Changing a minibinder against restriction endonuclease subunit S

The target is restriction endonuclease subunit S from Gammaproteobacteria.

Target sequence: MDFFEVNSGGTPSKSNLDYWNNGNIPWIKSESCNNKPIYSANNFITEIGLKESSAKLLKPKTTLIALVGATIFKTAFLEFTATTNQNIASIKSKVPDAISDKFIFYYITNLYNKLKLEMNDYGMLNLTTLRQFKVPIPSIKEQKRIISILDKFDTLTNSLSDGLPKEIALRQKQYEYYRDLLLGFDN

Starting binder sequence: SLSLKQKLEDAYELFKAKIFAVLDSSEFSGRRLKNMDSEEARKKLRKFLDGMDKMVDKFEELVEKEKKQ

Structure prediction before any mutation:
Amino acid sequence: MDFFEVNSGGTPSKSNLDYWNNGNIPWIKSESCNNKPIYSANNFITEIGLKESSAKLLKPKTTLIALVGATIFKTAFLEFTATTNQNIASIKSKVPDAISDKFIFYYITNLYNKLKLEMNDYGMLNLTTLRQFKVPIPSIKEQKRIISILDKFDTLTNSLSDGLPKEIALRQKQYEYYRDLLLGFDN
Amino acid sequence: SLSLKQKLEDAYELFKAKIFAVLDSSEFSGRRLKNMDSEEARKKLRKFLDGMDKMVDKFEELVEKEKKQ
């Protein structure tokens, strides 16, 4: 039995500006797939662009995975209604009371390193292969516990300032100070 | 030495990998899309998640100390 809805998106013709100008329907490209939830889009299509292309409207809580390109195998978790280009597949539970969409996101996201190691030479992931992925399904209670633990880690990680950017800024100031001291010591 | 943020990021990736390795084991992988788990498989997963809760608690303490500096 197929418990997952799996689709790919589409790109409205870029030469037809009626598909793009003044669009208010989010349209996600594969560079937005960085193994994290997403809350906004950088590109938009019109209603006509949606109707006259292979783009598909996706509900919130959909897992996205990049099928090709620089971000291949990386995911996003869609927190709003959107469409995607053809280089992104969408995965959503058909049975959310038994299979949590956030659990799907974490499981598929965790496959990134395995997929990179095993399939990087192929350069792409197709829907047939994606539909054959075996997803272990513990009870919904255990899924929610796993999600809670991973959400806490994500929150803790994001609550801390980056040491490296702050250290880099400090070292740049030190460099500038000594450069100025050495070059400006003349009278 | 690694910053607390880097230690957390490393732990996060390791724990994700370990949780899903437990789920992908032969005890769970043969029951794909089943709602019934063996009692042994459920106990193994629960014990592992109990350990992870303790680690999360430890990291929460470290983050709170970091914020108070």

All structures and binding effects described here are computed predictions rather than measurements.

1. The starting binder is the first parent, the design a candidate must beat. What does Tyr12→Leu do to it, replacing a first-helix ring that rests against target Leu150, Phe153 and Asp154? Result: Predicted binding is reduced. Leucine keeps target Phe153 and Asp154 but loses Leu150, suggesting that this position needs a longer reach.

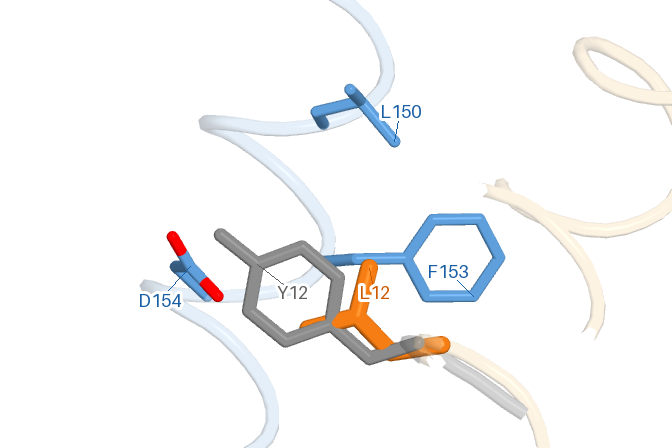
Tyr12→Leu, with the old side chain gray, the new one orange, and target Leu150, Phe153 and Asp154 blue. Each close-up shows one of several predicted models, with close polar atoms joined by dashes; the description keeps to bonds found in a majority of the models.

2. How does Ala17→Gln + Arg31→Asn + Asp53→Glu fare, given that Ala17's backbone hydrogen-bonds to target Asn110, loop residue Arg31 has no steady partner, and second-helix Asp53 touches target Ile149 and salt-bridges Arg145? Result: Computed binding goes up, and this candidate becomes the parent. The pose shifts, and Asn31 hydrogen-bonds to the target backbone at Phe133 and Val135. Glu53 keeps the old partners, while Gln17 has no steady contact. Anchoring the loop may help, but no change is tested alone.

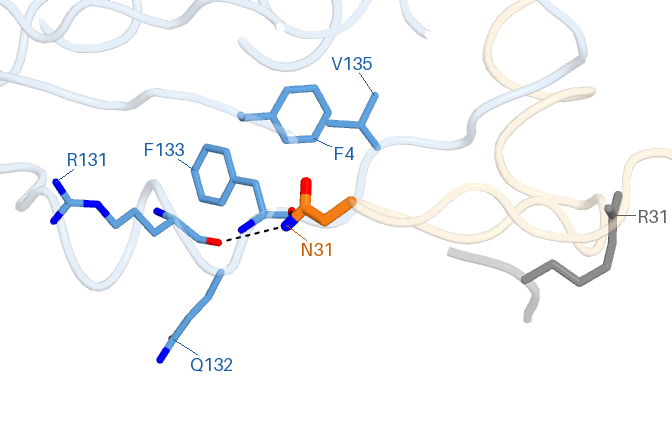
Arg31→Asn near target Phe133 and Val135.

3. What follows from Leu4→Trp + Leu8→Asn + Ser29→Tyr, where Leu4 meets target Leu160, Leu8 lies against target Phe153, Leu156 and Thr157, and loop residue Ser29 grazes target Val135 to Ile137? Result: A large predicted loss. Trp4 adds target Gln172 and Tyr175, and Tyr29 meets target Lys134. Asn8 trades its partners for target Leu160, Tyr175 and Arg179, and its new hydrogen bonds may not repay the lost hydrophobic packing.

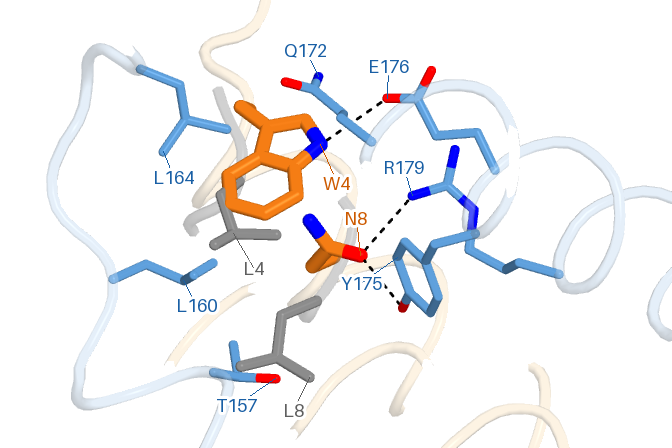
Leu4→Trp + Leu8→Asn with target Leu160, Gln172, Tyr175 and Arg179.

4. What about Lys67→Met, near the binder's end, where lysine only brushes target Ser159? Result: The modelled interface deteriorates. Methionine's contact is equally faint. Packing shifts elsewhere, with binder Phe15 leaving target Ile149 and Leu150, but nothing local explains the loss.

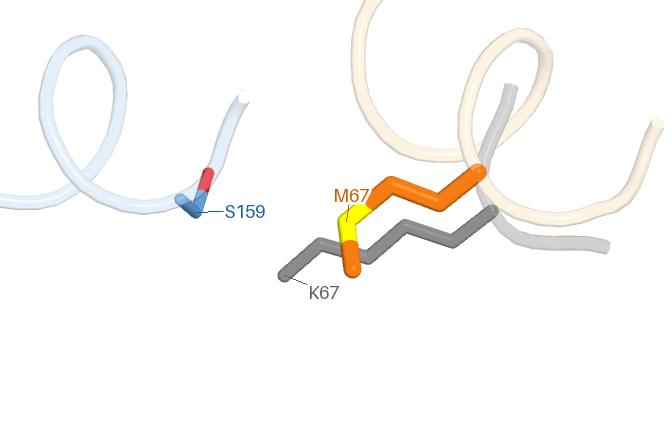
Lys67→Met beside target Ser159.

5. What happens with Leu8→Gly + Phe20→Lys + Asp50→Asn? In the parent, Leu8 covers target Phe153, Leu156 and Thr157, Phe20 sits among target Tyr106, Tyr107, Asn110 and Leu150, and Asp50 salt-bridges target Arg145. Result: This candidate is less likely to bind, by the model. Gly8 hardly reaches the target, Lys20 meets target Tyr107, Asn110 and Leu111, and Asn50 hydrogen-bonds to target Arg145. Lost nonpolar bulk and the missing charge pair could both contribute.

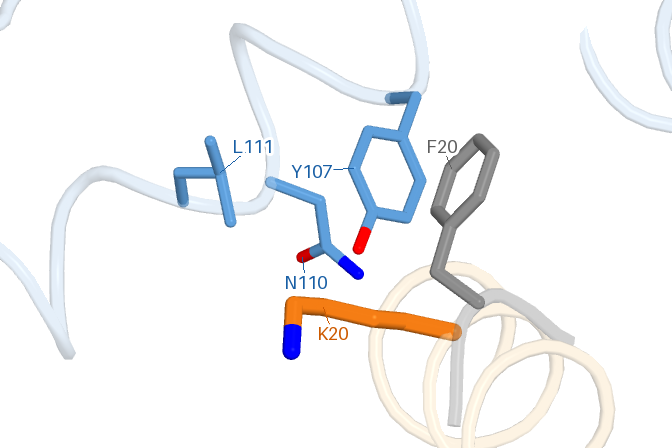
Phe20→Lys with target Tyr107, Asn110 and Leu111.

6. Does Val56→Leu matter, at a second-helix site facing target Lys152 and Phe153? Result: Predicted binding is essentially unchanged, and the parent stays. Leucine keeps both partners, so the extra carbon seems to fit without adding much.

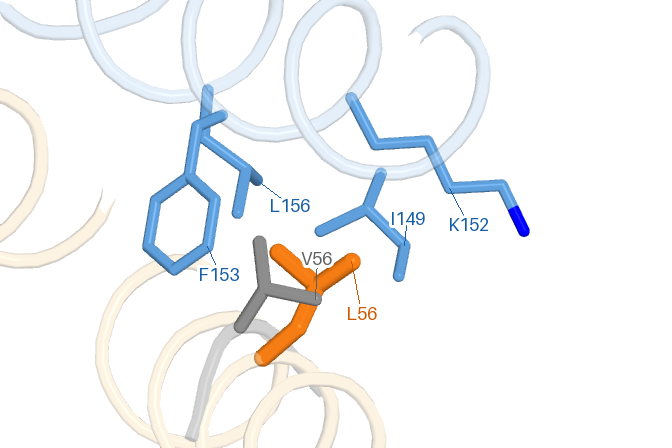
Val56→Leu among target Ile149, Lys152, Phe153 and Leu156.

7. How does Arg32→Leu affect the binder loop, where arginine skims target Phe3 and Ile137? Result: Computed binding goes down. Leucine settles against target Phe4, and binder Ser3 gains a hydrogen bond to target Asp162. These added contacts leave the loss unexplained.

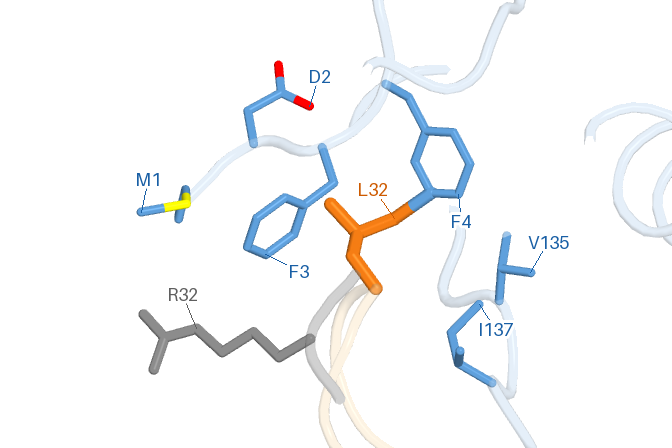
Arg32→Leu near target Phe3, Phe4 and Ile137.

8. What comes of Lys5→Arg + Asn31→His + Leu45→Phe, when Lys5 touches target Leu160, Asn31 bonds to the target backbone, and second-helix Leu45 leans on target Glu142? Result: Predicted binding is greatly reduced. Arg5 keeps its partner, His31 loses the backbone hydrogen bonds, and Phe45 meets target Phe185 instead. The released loop or the bulkier ring at 45 may be responsible.

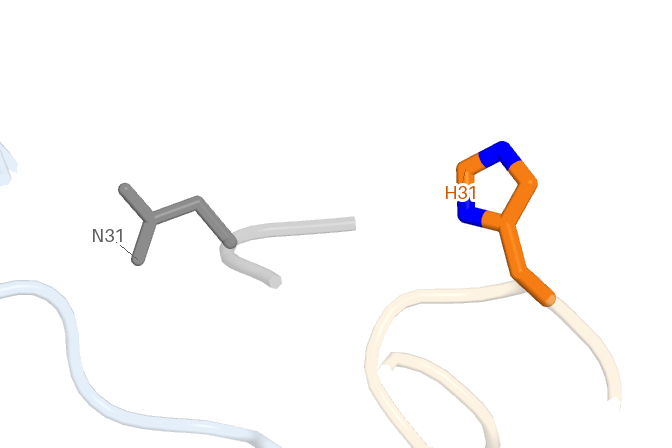
Asn31→His, with no target residue close enough to draw.

9. And Lys16→Glu + Arg42→Ile + Phe59→Trp, where Lys16 rests on target Leu150, Arg42 grazes target Glu142, and Phe59 lightly meets target Phe153 and Leu156? Result: The modelled interface deteriorates sharply. Glu16 keeps its partner, Ile42 has none, and Trp59 lies against target Phe153 and Tyr175. Binder Phe15 loses target Ile149 and Leu150. A carboxylate beside nonpolar surface and crowding by tryptophan are both plausible costs.

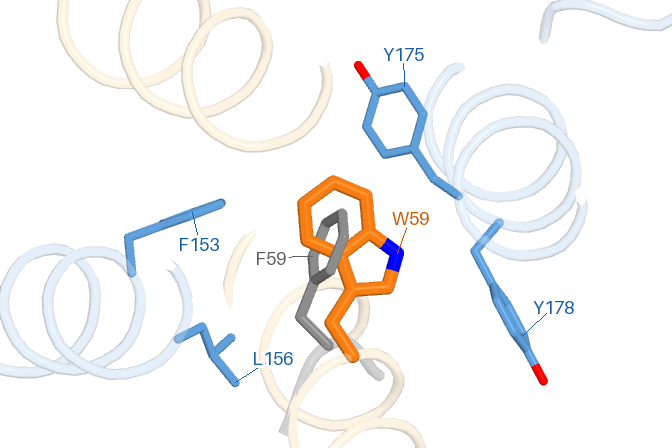
Phe59→Trp with target Phe153, Leu156, Tyr175 and Tyr178.

10. What does Phe20→Leu + Leu33→Phe + Val56→Tyr do? Beforehand, Phe20 occupies the patch around target Tyr107, loop residue Leu33 touches target Ala98, Ile99 and Ile137, and Val56 faces target Lys152 and Phe153. Result: Computed binding holds about level, and the parent is retained. Leu20 meets target Tyr107 and Leu111, Phe33 meets target Phe3 and Ile99, and Tyr56 adds target Leu156. These sites may accept varied hydrophobic shapes, or gains and losses may cancel.

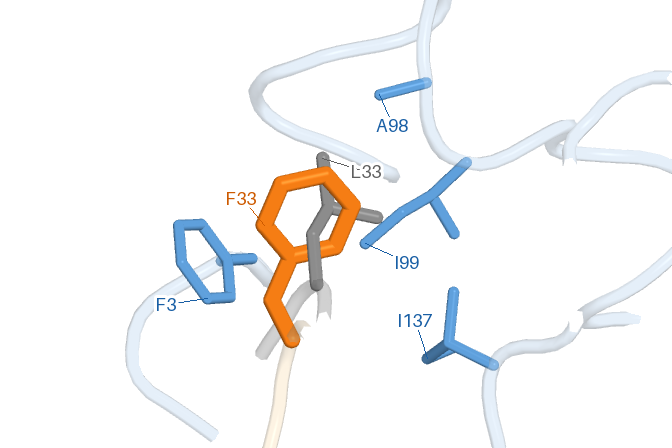
Leu33→Phe with target Phe3, Ala98, Ile99 and Ile137.

11. How about Leu8→Tyr + Tyr12→Val + Leu49→Arg, where Leu8 and Tyr12 share target Phe153, and Leu49 nestles against target Arg145, Ile146 and Ile149? Result: The candidate is far less likely to bind, by the model. It cannot be placed reliably, so its contacts are unknown. Arginine on a largely nonpolar patch beside target Arg145 is one possible cause.

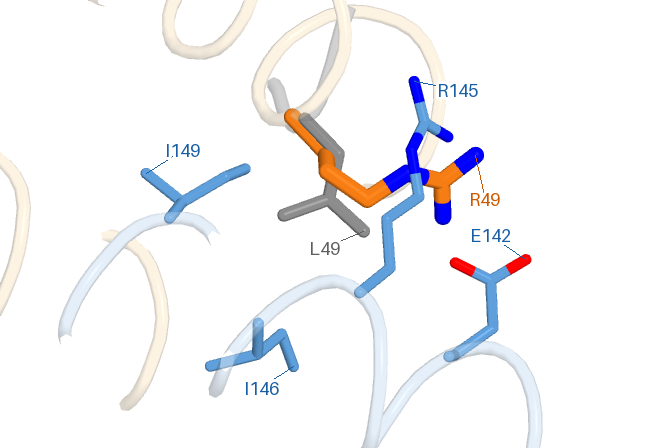
Leu49→Arg laid onto the parent's pose, with target Glu142, Arg145, Ile146 and Ile149.

12. What is the effect of Leu45→Ala alone, shortening the side chain that contacts target Glu142? Result: Computed binding goes down steeply. Alanine only brushes target Phe185, and binder Leu49 loses target Ile146. Since phenylalanine here also accompanies a loss, leucine's particular size and shape probably support the surrounding packing.

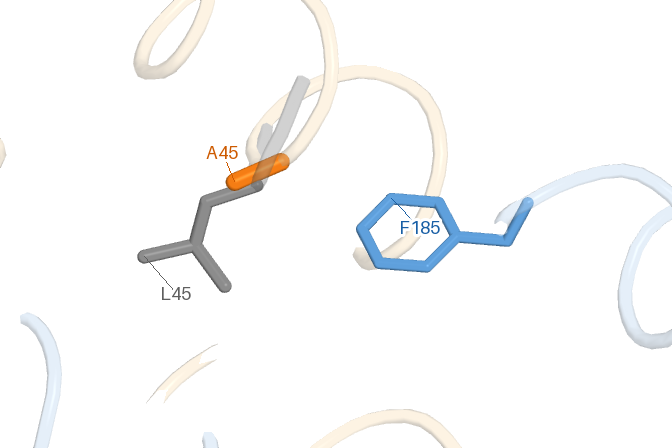
Leu45→Ala near target Phe185.

13. What is the effect of Lys16→Met, where the first-helix lysine lies against target Leu150? Result: Predicted binding is improved, making this candidate the parent. Methionine keeps target Leu150 and adds Thr109 and Asn110, while binder Tyr12 gains target Tyr106 and loses Asp154. A flexible, uncharged chain probably suits this partly nonpolar site better than a charged one.

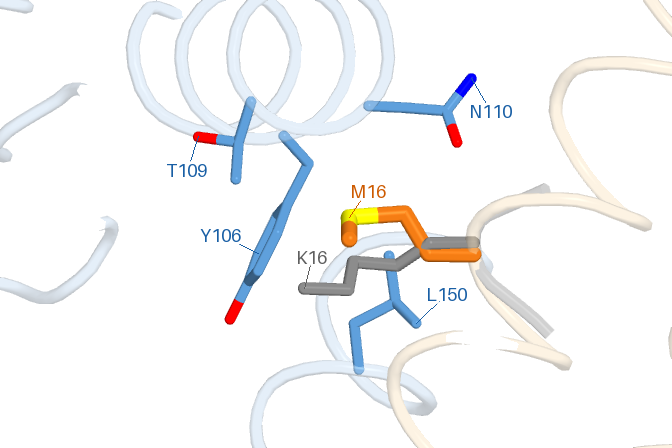
Lys16→Met among target Tyr106, Thr109, Asn110 and Leu150.

14. Where does Tyr12→Lys + Arg32→Glu + Asn35→Gly lead, with Tyr12 now on target Tyr106, Leu150 and Phe153, Arg32 skimming target Phe3 and Ile137, and Asn35 lacking a steady partner? Result: There is no clear predicted gain or loss, so the parent stands. Lys12 keeps tyrosine's partners and salt-bridges target Asp154, while neither new loop residue makes steady contact. Lysine's long chain may supply the reach that leucine lacks.

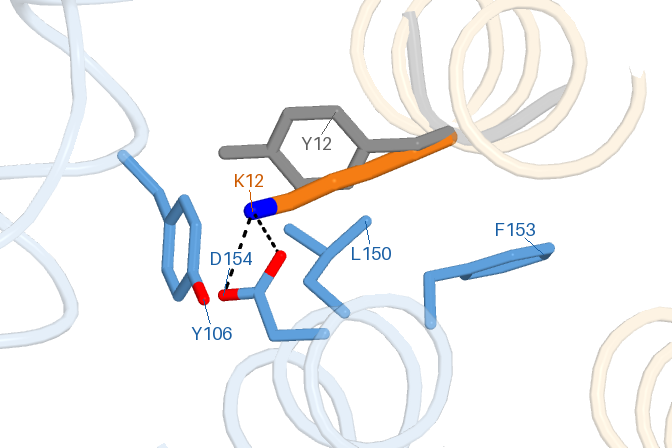
Tyr12→Lys with target Tyr106, Leu150, Phe153 and Asp154.

15. How does Glu9→Tyr + Glu60→Pro + Glu66→Leu fare, given that Glu9 grazes target Thr157, Glu60 touches target Leu156, and Glu66 touches target Leu160? Result: The predicted loss is large. Tyr9 and Pro60 lie against those same partners, while Leu66 moves to target Lys166 and Leu170. Proline lacks the backbone hydrogen-bond donor a helix needs and may distort the second helix, though its effect is not isolated.

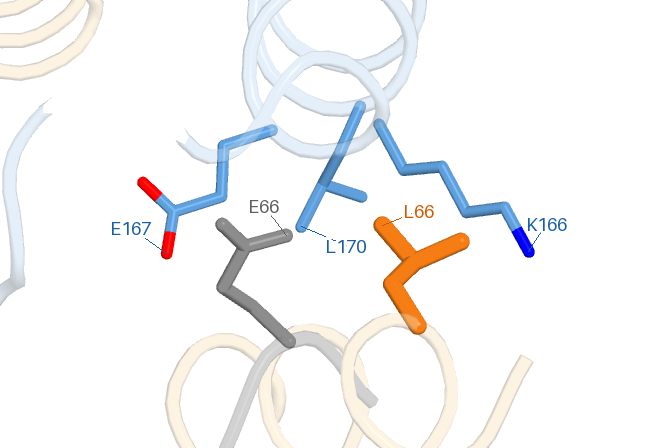
Glu66→Leu with target Lys166, Glu167 and Leu170.

16. What does Lys67→Leu do, where lysine sits just within reach of target Ser159 and Leu160? Result: Predicted binding is about the same, and the change is not kept. Leucine makes firmer contact with target Ser159, but packing on this small polar residue seems to add little.

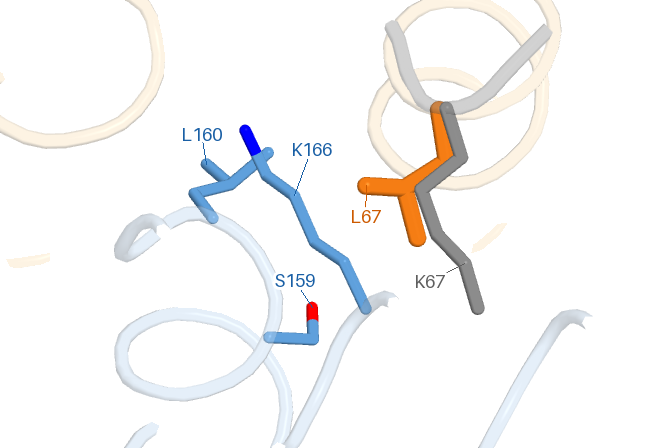
Lys67→Leu near target Ser159, Leu160 and Lys166.

The best design is candidate 13, which carries Lys16→Met + Ala17→Gln + Arg31→Asn + Asp53→Glu. By the model, it is far more likely to bind than the starting binder.

Final binder sequence: SLSLKQKLEDAYELFMQKIFAVLDSSEFSGNRLKNMDSEEARKKLRKFLDGMEKMVDKFEELVEKEKKQ

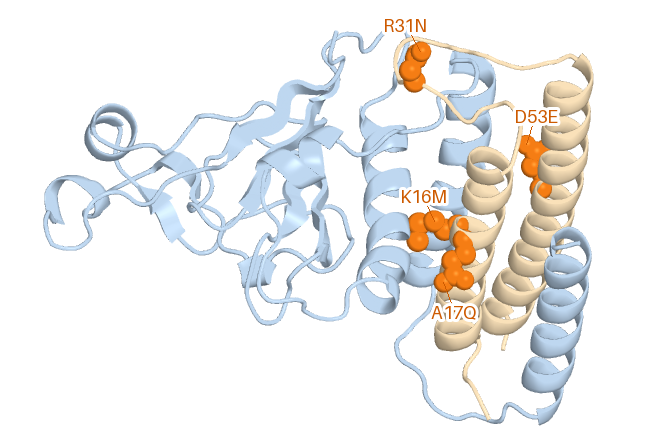
The final complex, with the target pale blue, the binder pale orange, and side chains that differ from the start as orange spheres.

The predictions favor two binder helices presenting a hydrophobic face to target Ile146, Ile149, Leu150, Phe153, Leu156 and Leu160. Binder Leu4, Leu8, Phe15, Ile19, Leu49, Val56, Phe59 and Val63 supply much of it, while Phe20 and Leu23 cover the patch around target Phe103 and Tyr107. Among the polar contacts, binder Asp50 and Glu53 pair with target Arg145, Lys18 pairs with target Asp186, and Asp24 hydrogen-bonds to target Tyr107.

Single changes favor leucine over alanine at binder position 45, methionine over lysine at 16, and tyrosine over leucine at 12, where a long lysine also appears tolerated. Position 56 accepts larger side chains without predicted benefit, and hydrophobic replacements at 32 and 67 are neutral at best. Support for binder Asn31 is less certain, since it arrives with other changes and its backbone bonds are not among the final contacts.

On the weaker evidence of combined changes, the predictions favor keeping leucine at binder position 8 and avoiding charge at 20 and 49, glutamate at 16, and proline within the second helix.